The starting design is a 92-residue minibinder that lays its second strand alongside a strand of the target, eukaryotic Sm protein F, and rests its first helix on the neighbouring surface.

Target sequence: MSSFEPVNPKPFLQNLIGKTINAKLKWGTEYKGTLQSVDGYMNIHLIQAVEYVDGTYAGTLGEILIRCNNILYIRESEEGDDDAEAQEEE

Starting design: GPLEIEIQVPKKSDKGVVEVAKEVKEELSKELIKLGNKLKIPIEENVILIVIIKKDTVSLRLIFSDEVSKEDVKIIAEKLREYAEILDKRLN

Binder Val51 and Ile53 pair through backbone hydrogen bonds with target Leu65 and Glu63, while binder Ile48, Ile50 and Ile52 cover a largely nonpolar patch that includes target Trp27, Tyr31 and Ile64. All structures and binding outcomes here come from computation, not experiment. Each design is made from the current lead, the best so far, beginning with the starting design.

Binder Ile53, in the second strand, lies against target Glu63 and pairs with its backbone. What does Ile53Asn do?

Prediction: Binding is reduced. Asn53 keeps the pairing and adds a hydrogen bond to target Glu63, but binder Lys22 loses contact with target Leu65. The new bond may not make up for losing a branched side chain that favors strands.

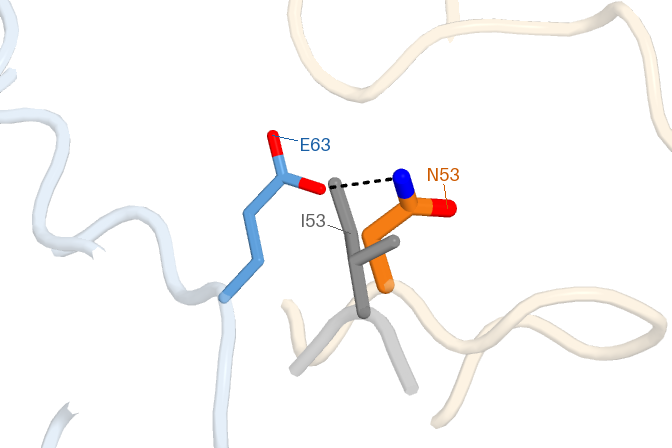
Ile53Asn beside target Glu63, with the old side chain gray, the new one orange and target residues blue. Only one of the repeated predictions is pictured each time, with dashes for its possible hydrogen bonds; a bond that most other predictions lack is treated as absent in the text.

Binder Val51 meets target Leu65 through both backbone pairing and packing. How does Val51Phe fare?

Prediction: Binding is essentially unchanged, and Val51 stays. Phe51 makes the same contacts, and binder Ile50 gains one with target Ile64. The ring seems to fit without adding much.

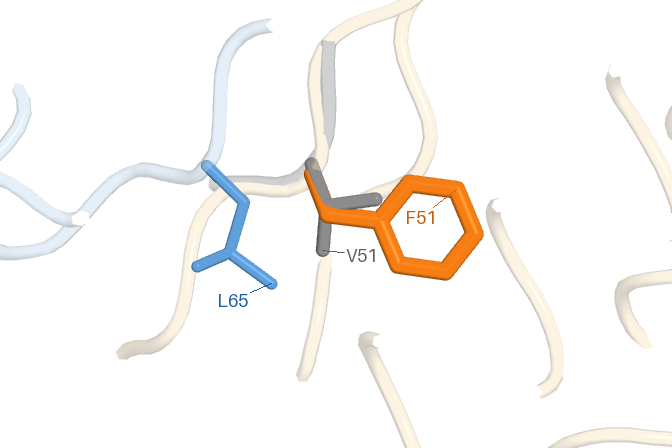
Val51Phe beside target Leu65.

Binder Glu26, in the first helix, touches target Tyr41, hydrogen-bonds to Asn43 and forms a salt bridge with Arg67. Binder Ile48 rests on target Leu25, Trp27 and Asn70. What follows from Glu26Leu+Ile48Thr?

Prediction: The pair is predicted to stabilize the complex, and this design becomes the current lead. Leu26 has no lasting target contact, while Thr48 touches target Leu25, Trp27 and Ile66 and hydrogen-bonds to Asn70. Backbone hydrogen bonds also appear from binder Glu44 to target Asn69 and Asn70, and from binder Val47 to target Asn70. This polar network may outweigh the lost salt bridge, though neither substitution can be credited alone.

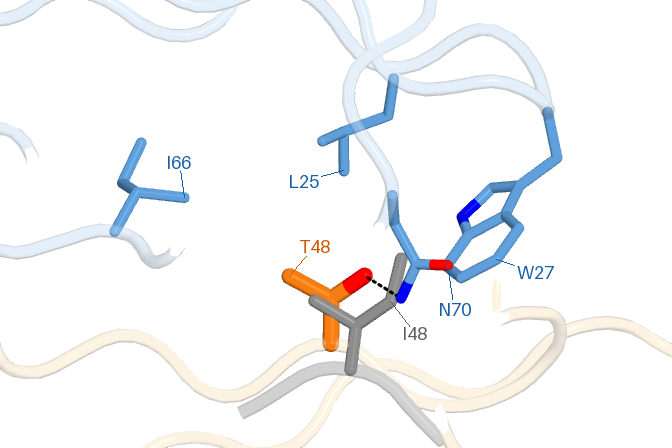
Ile48Thr among target Leu25, Trp27, Ile66 and Asn70.

In the second strand, binder Val47 makes a backbone hydrogen bond to target Asn70. What is the effect of Val47Asn?

Prediction: Binding is reduced. That bond survives, but the one between binder Thr48 and target Asn70 disappears. Asparagine may hold the strand less firmly, shifting its neighbour.

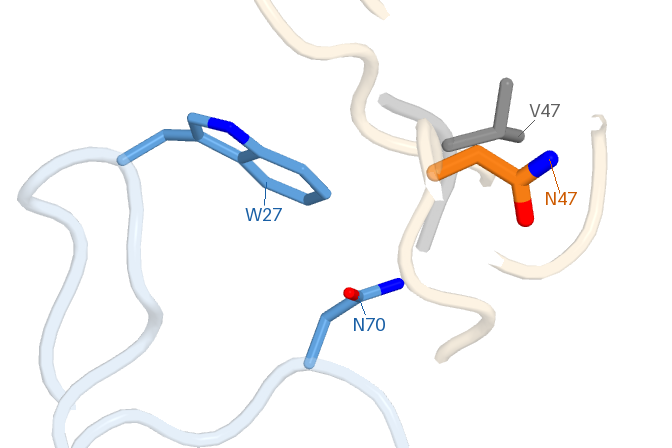
Val47Asn near target Trp27 and Asn70.

Further along this strand, binder Ile52 nestles against target Leu61 and Ile64. How does the complex respond to Ile52Tyr?

Prediction: Binding is greatly reduced, and no reliable bound arrangement emerges. Tyrosine is probably too bulky or too polar for this aliphatic patch.

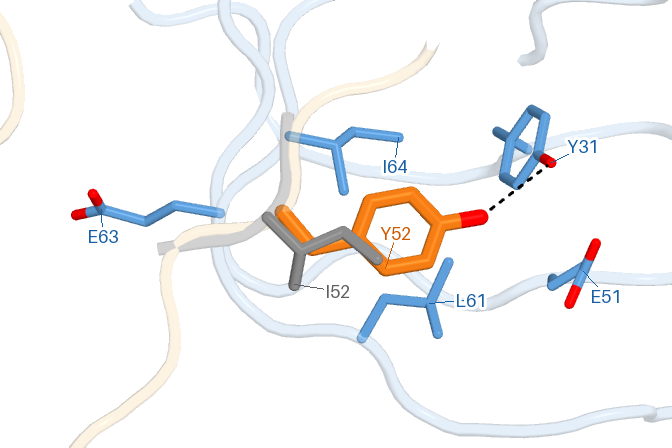
Ile52Tyr with target Tyr31, Glu51, Leu61, Glu63 and Ile64.

Binder Val18, in the first helix, grazes target His45, Glu63 and Leu65. Binder Arg61, in the third strand, forms a salt bridge with target Glu51. What happens with Val18His+Arg61Phe?

Prediction: Together they are predicted to destabilize the complex severely, leaving the binder's placement uncertain. Phenylalanine cannot form the salt bridge, and histidine brings polarity near target Leu65. Either or both could be responsible.

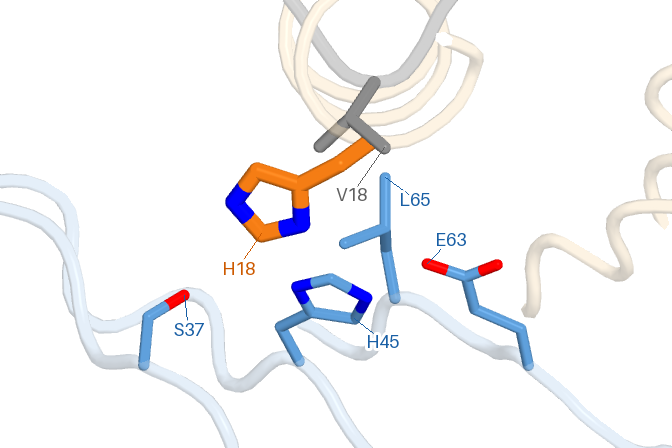
Val18His, overlaid on the earlier design's pose, with target Ser37, His45, Glu63 and Leu65.

Binder loop residue Glu44 forms a salt bridge with target Arg67 and backbone hydrogen bonds with Asn69 and Asn70. Binder Thr48 contacts target Leu25, Trp27, Ile66 and Asn70. Where does Glu44His+Thr48Asn leave binding?

Prediction: It is reduced. His44 only brushes target Asn69 and Asn70. Asn48 still hydrogen-bonds to target Asn70 but leaves Ile66, and binder Ile50 parts from target Ile64. The lost loop bonds and looser strand packing may both contribute.

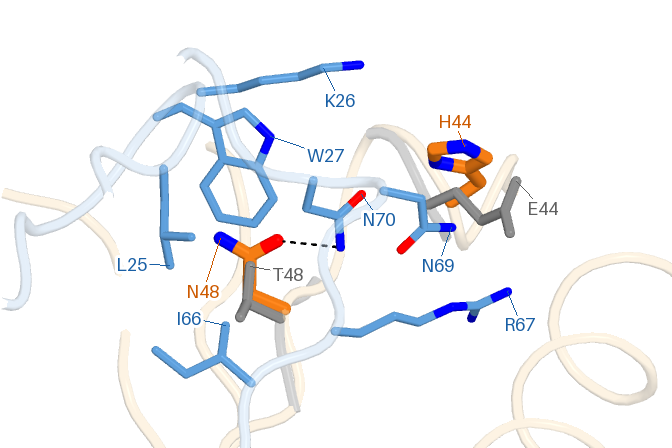
Glu44His+Thr48Asn with target Leu25, Lys26, Trp27, Ile66, Arg67, Asn69 and Asn70.

What does Ile52Lys do where the binder's isoleucine meets target Leu61 and Ile64?

Prediction: Binding is sharply reduced, with no dependable model of the complex. Burying a charge here is likely costly. Together with the tyrosine result, this suggests a need for a compact, nonpolar side chain.

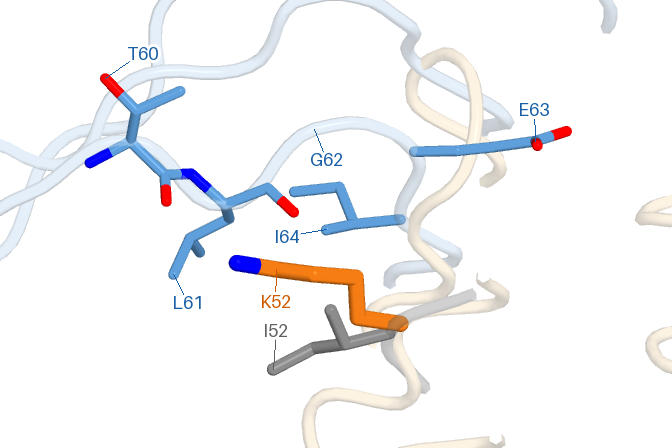
Ile52Lys, overlaid on the earlier design's pose, with target Thr60, Leu61, Gly62, Glu63 and Ile64.

Binder Ala21, in the first helix, only just reaches target Leu65. How does Ala21Tyr compare with the current lead?

Prediction: It is predicted to destabilize the complex. Tyr21 touches target Leu65 and hydrogen-bonds to Asn43, but binder Lys22 loses target Leu65 and binder Lys25 loses target Ile66. The ring seems to gain its contacts at its neighbours' expense.

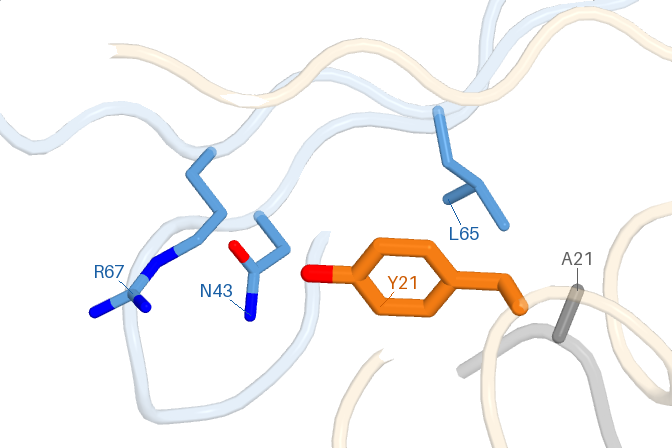
Ala21Tyr beside target Asn43, Leu65 and Arg67.

Gly1, at the binder's amino terminus, makes glancing contact with target Val53. What comes of Gly1Glu?

Prediction: Binding is greatly reduced. Glu1 finds no consistent partner. Binder Lys22 and Lys25 lose their packing against the target, and Lys25 now sits near the similarly charged target Arg67. The contacts do not explain how a terminal substitution causes this.

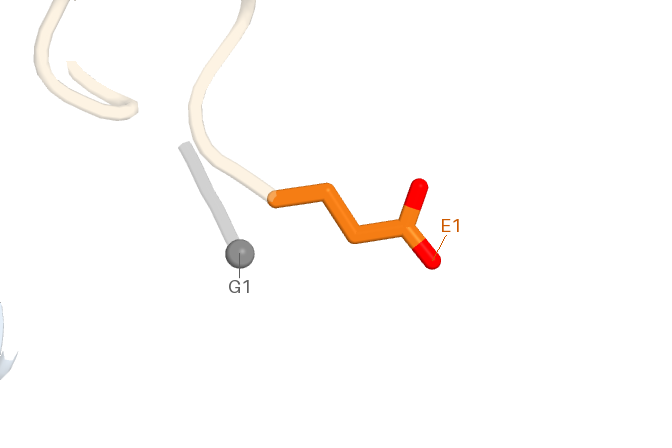
Gly1Glu, with the old binder overlaid on the new pose and no target residue near enough to draw.

Binder Glu44 links its loop to target Arg67, Asn69 and Asn70. What does Glu44Lys do on its own?

Prediction: The charge reversal is predicted to destabilize the complex. The salt bridge and backbone hydrogen bonds vanish, and Lys44 places a positive charge near target Arg67. Repulsion probably loosens the loop.

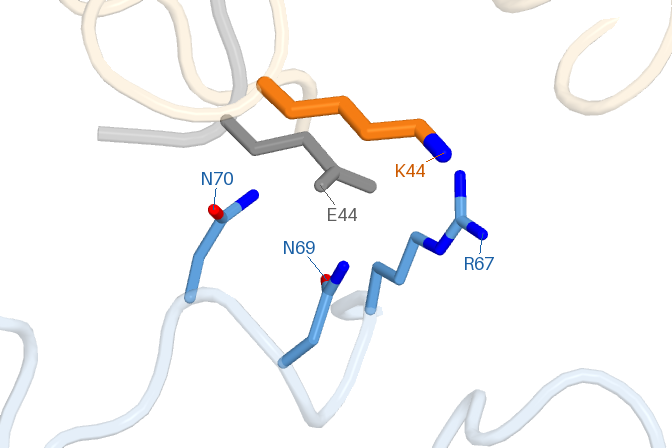
Glu44Lys near target Arg67, Asn69 and Asn70.

Binder Ile53 meets target Glu63 with both backbone and side chain. What is expected of Ile53Gly?

Prediction: Binding is much reduced, and the binder cannot be placed with confidence. Glycine removes side-chain packing and adds flexibility. As with asparagine, the likely lesson is that backbone pairing depends on a side chain that supports the strand.

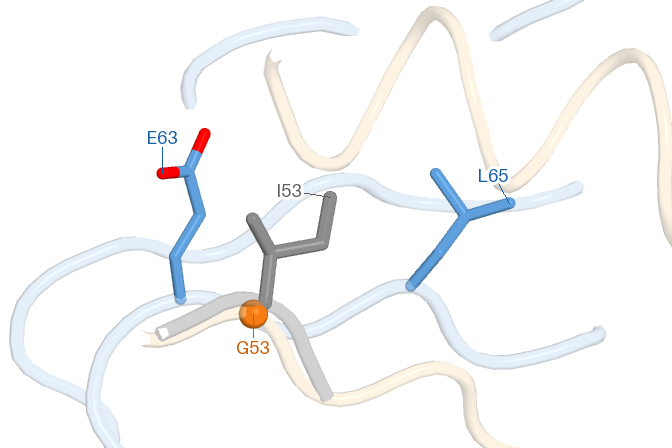
Ile53Gly with target Glu63 and Leu65.

From the first helix, binder Lys25 hydrogen-bonds to target Asn43 and leans on Leu65 and Ile66. How does Lys25Phe fare?

Prediction: Binding is improved, making this design the current lead. Phe25 lies against target Asn43, Leu65, Ile66 and Arg67. The ring probably covers this surface better, and it removes a positive charge from the arginine's vicinity.

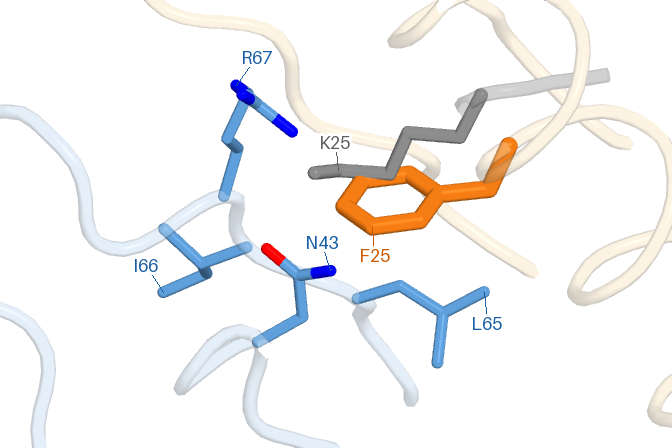
Lys25Phe among target Asn43, Leu65, Ile66 and Arg67.

Binder Phe25 now covers that patch, while Lys30 in the same helix skims target Tyr41. What results from Phe25Trp+Lys30Trp?

Prediction: Binding is reduced. Trp25 touches the same residues as Phe25, and Trp30 makes no persistent target contact. The contacts offer no clear cause, and either bulky ring could be at fault.

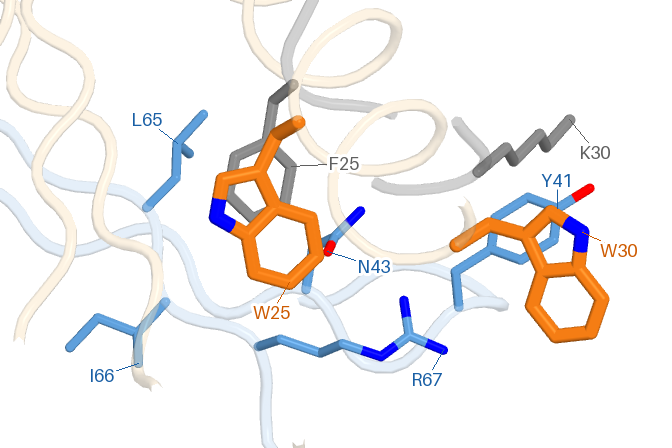
Phe25Trp+Lys30Trp with target Tyr41, Asn43, Leu65, Ile66 and Arg67.

In the current lead, binder Glu44 bonds to target Arg67 and Asn69, and binder Val51 pairs with target Leu65. What does Glu44Asn+Val51Trp do?

Prediction: The combination is predicted to destabilize the complex strongly, and no trustworthy binding mode remains. Asparagine lacks the charge for the salt bridge, and tryptophan may overfill a site that tolerates phenylalanine. Their effects cannot be separated.

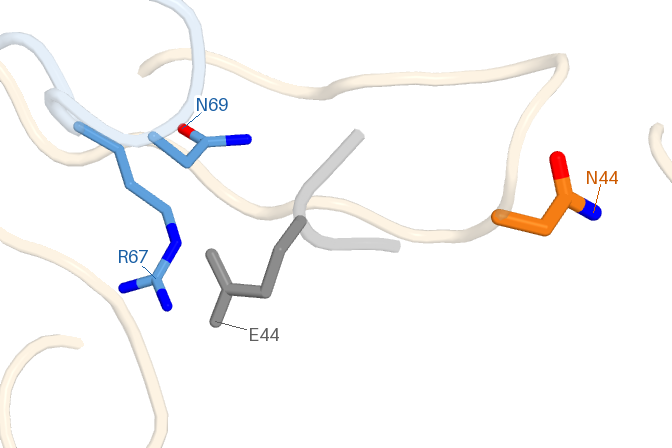
Glu44Asn, overlaid on the earlier design's pose, with target Arg67 and Asn69.

Binder Val18 makes only faint contact with target His45 and Glu63. What happens with Val18Phe?

Prediction: This substitution is predicted to stabilize the complex and is carried into the current lead. Phe18 rests on target His45 and Leu65, although binder Lys22 and Val51 stop packing against target Leu65, as does binder Glu44 against target Asn69. The ring likely fills a gap that valine cannot span.

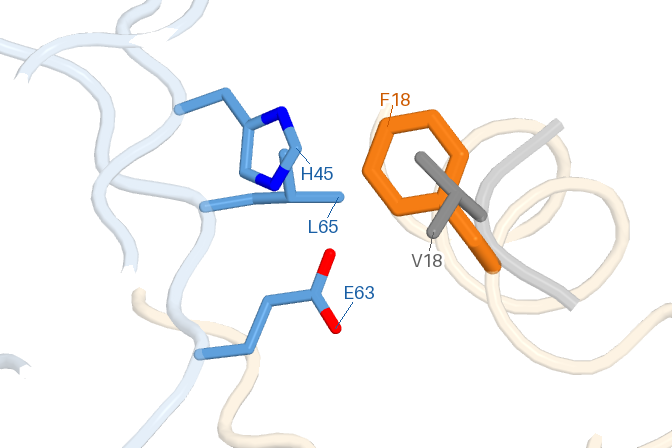
Val18Phe beside target His45, Glu63 and Leu65.

Ser65, in a binder loop, sits against target Trp27. How does Ser65Asn affect the complex?

Prediction: Binding is about the same, so Ser65 is retained. Asn65 also touches target Trp27, suggesting that either small polar residue serves.

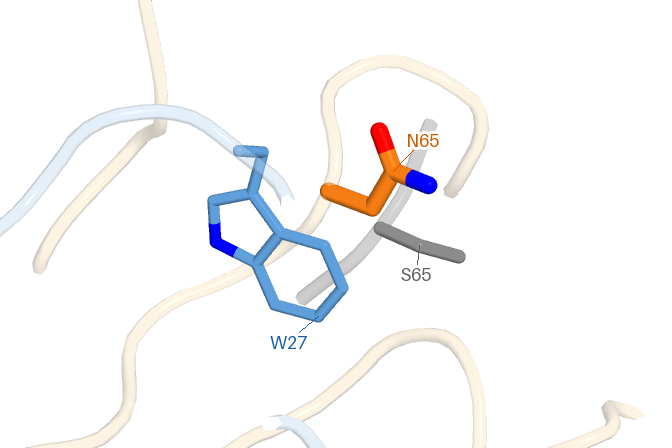
Ser65Asn beside target Trp27.

Binder loop residue Glu45 lightly brushes target Trp27 and Asn70. What is the effect of Glu45Gln?

Prediction: Binding is effectively unchanged, and the current lead stands. Gln45 is just as peripheral, so the charge here probably matters little.

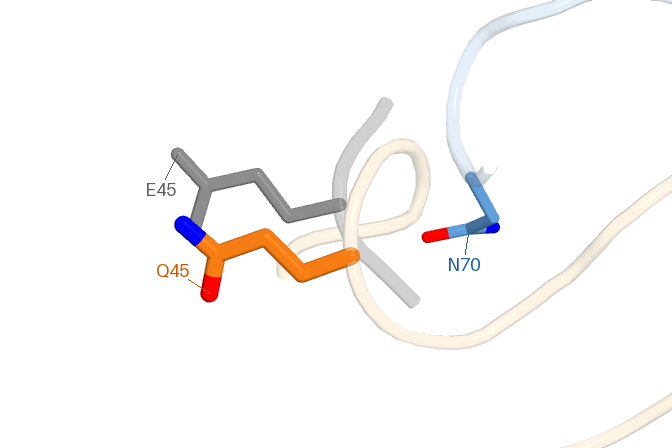
Glu45Gln near target Asn70.

The best design overall carries Val18Phe+Lys25Phe+Glu26Leu+Ile48Thr. Its interface is modelled with confidence, and its predicted binding is greatly improved over the start.

Final design: GPLEIEIQVPKKSDKGVFEVAKEVFLELSKELIKLGNKLKIPIEENVTLIVIIKKDTVSLRLIFSDEVSKEDVKIIAEKLREYAEILDKRLN

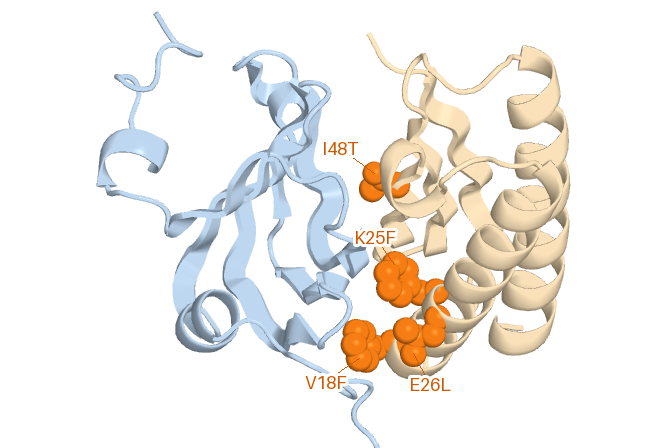
The final complex, with the target pale blue, the binder pale orange and side chains that differ from the start shown as orange spheres.

The predictions favor a binder strand whose positions 49, 51 and 53 pair with the backbone of target Arg67, Leu65 and Glu63. Branched, nonpolar side chains suit this strand: binder Val47 and Ile53 appear to support its shape, while Ile50 and Ile52 cover target Tyr31, Leu61, Ile64 and Ile66. Binder position 51 accepts valine or phenylalanine. On the helix, phenylalanine is favored at binder positions 18 and 25, both meeting target Leu65.

Around this core, the predictions favor binder Glu44 opposite target Arg67, and binder Thr48, tested only alongside Leu26, hydrogen-bonding to target Asn70. The salt bridge from binder Arg61 to target Glu51 seems worth keeping, though it is never tested alone. Binder positions 45 and 65 tolerate the mild polar substitutions tried.

The predictions disfavor lysine or tyrosine at binder position 52, asparagine at 47 or 53, glycine at 53, a positive charge at 44, tyrosine at 21, tryptophans at 25 and 30 together and, for unclear reasons, glutamate at position 1.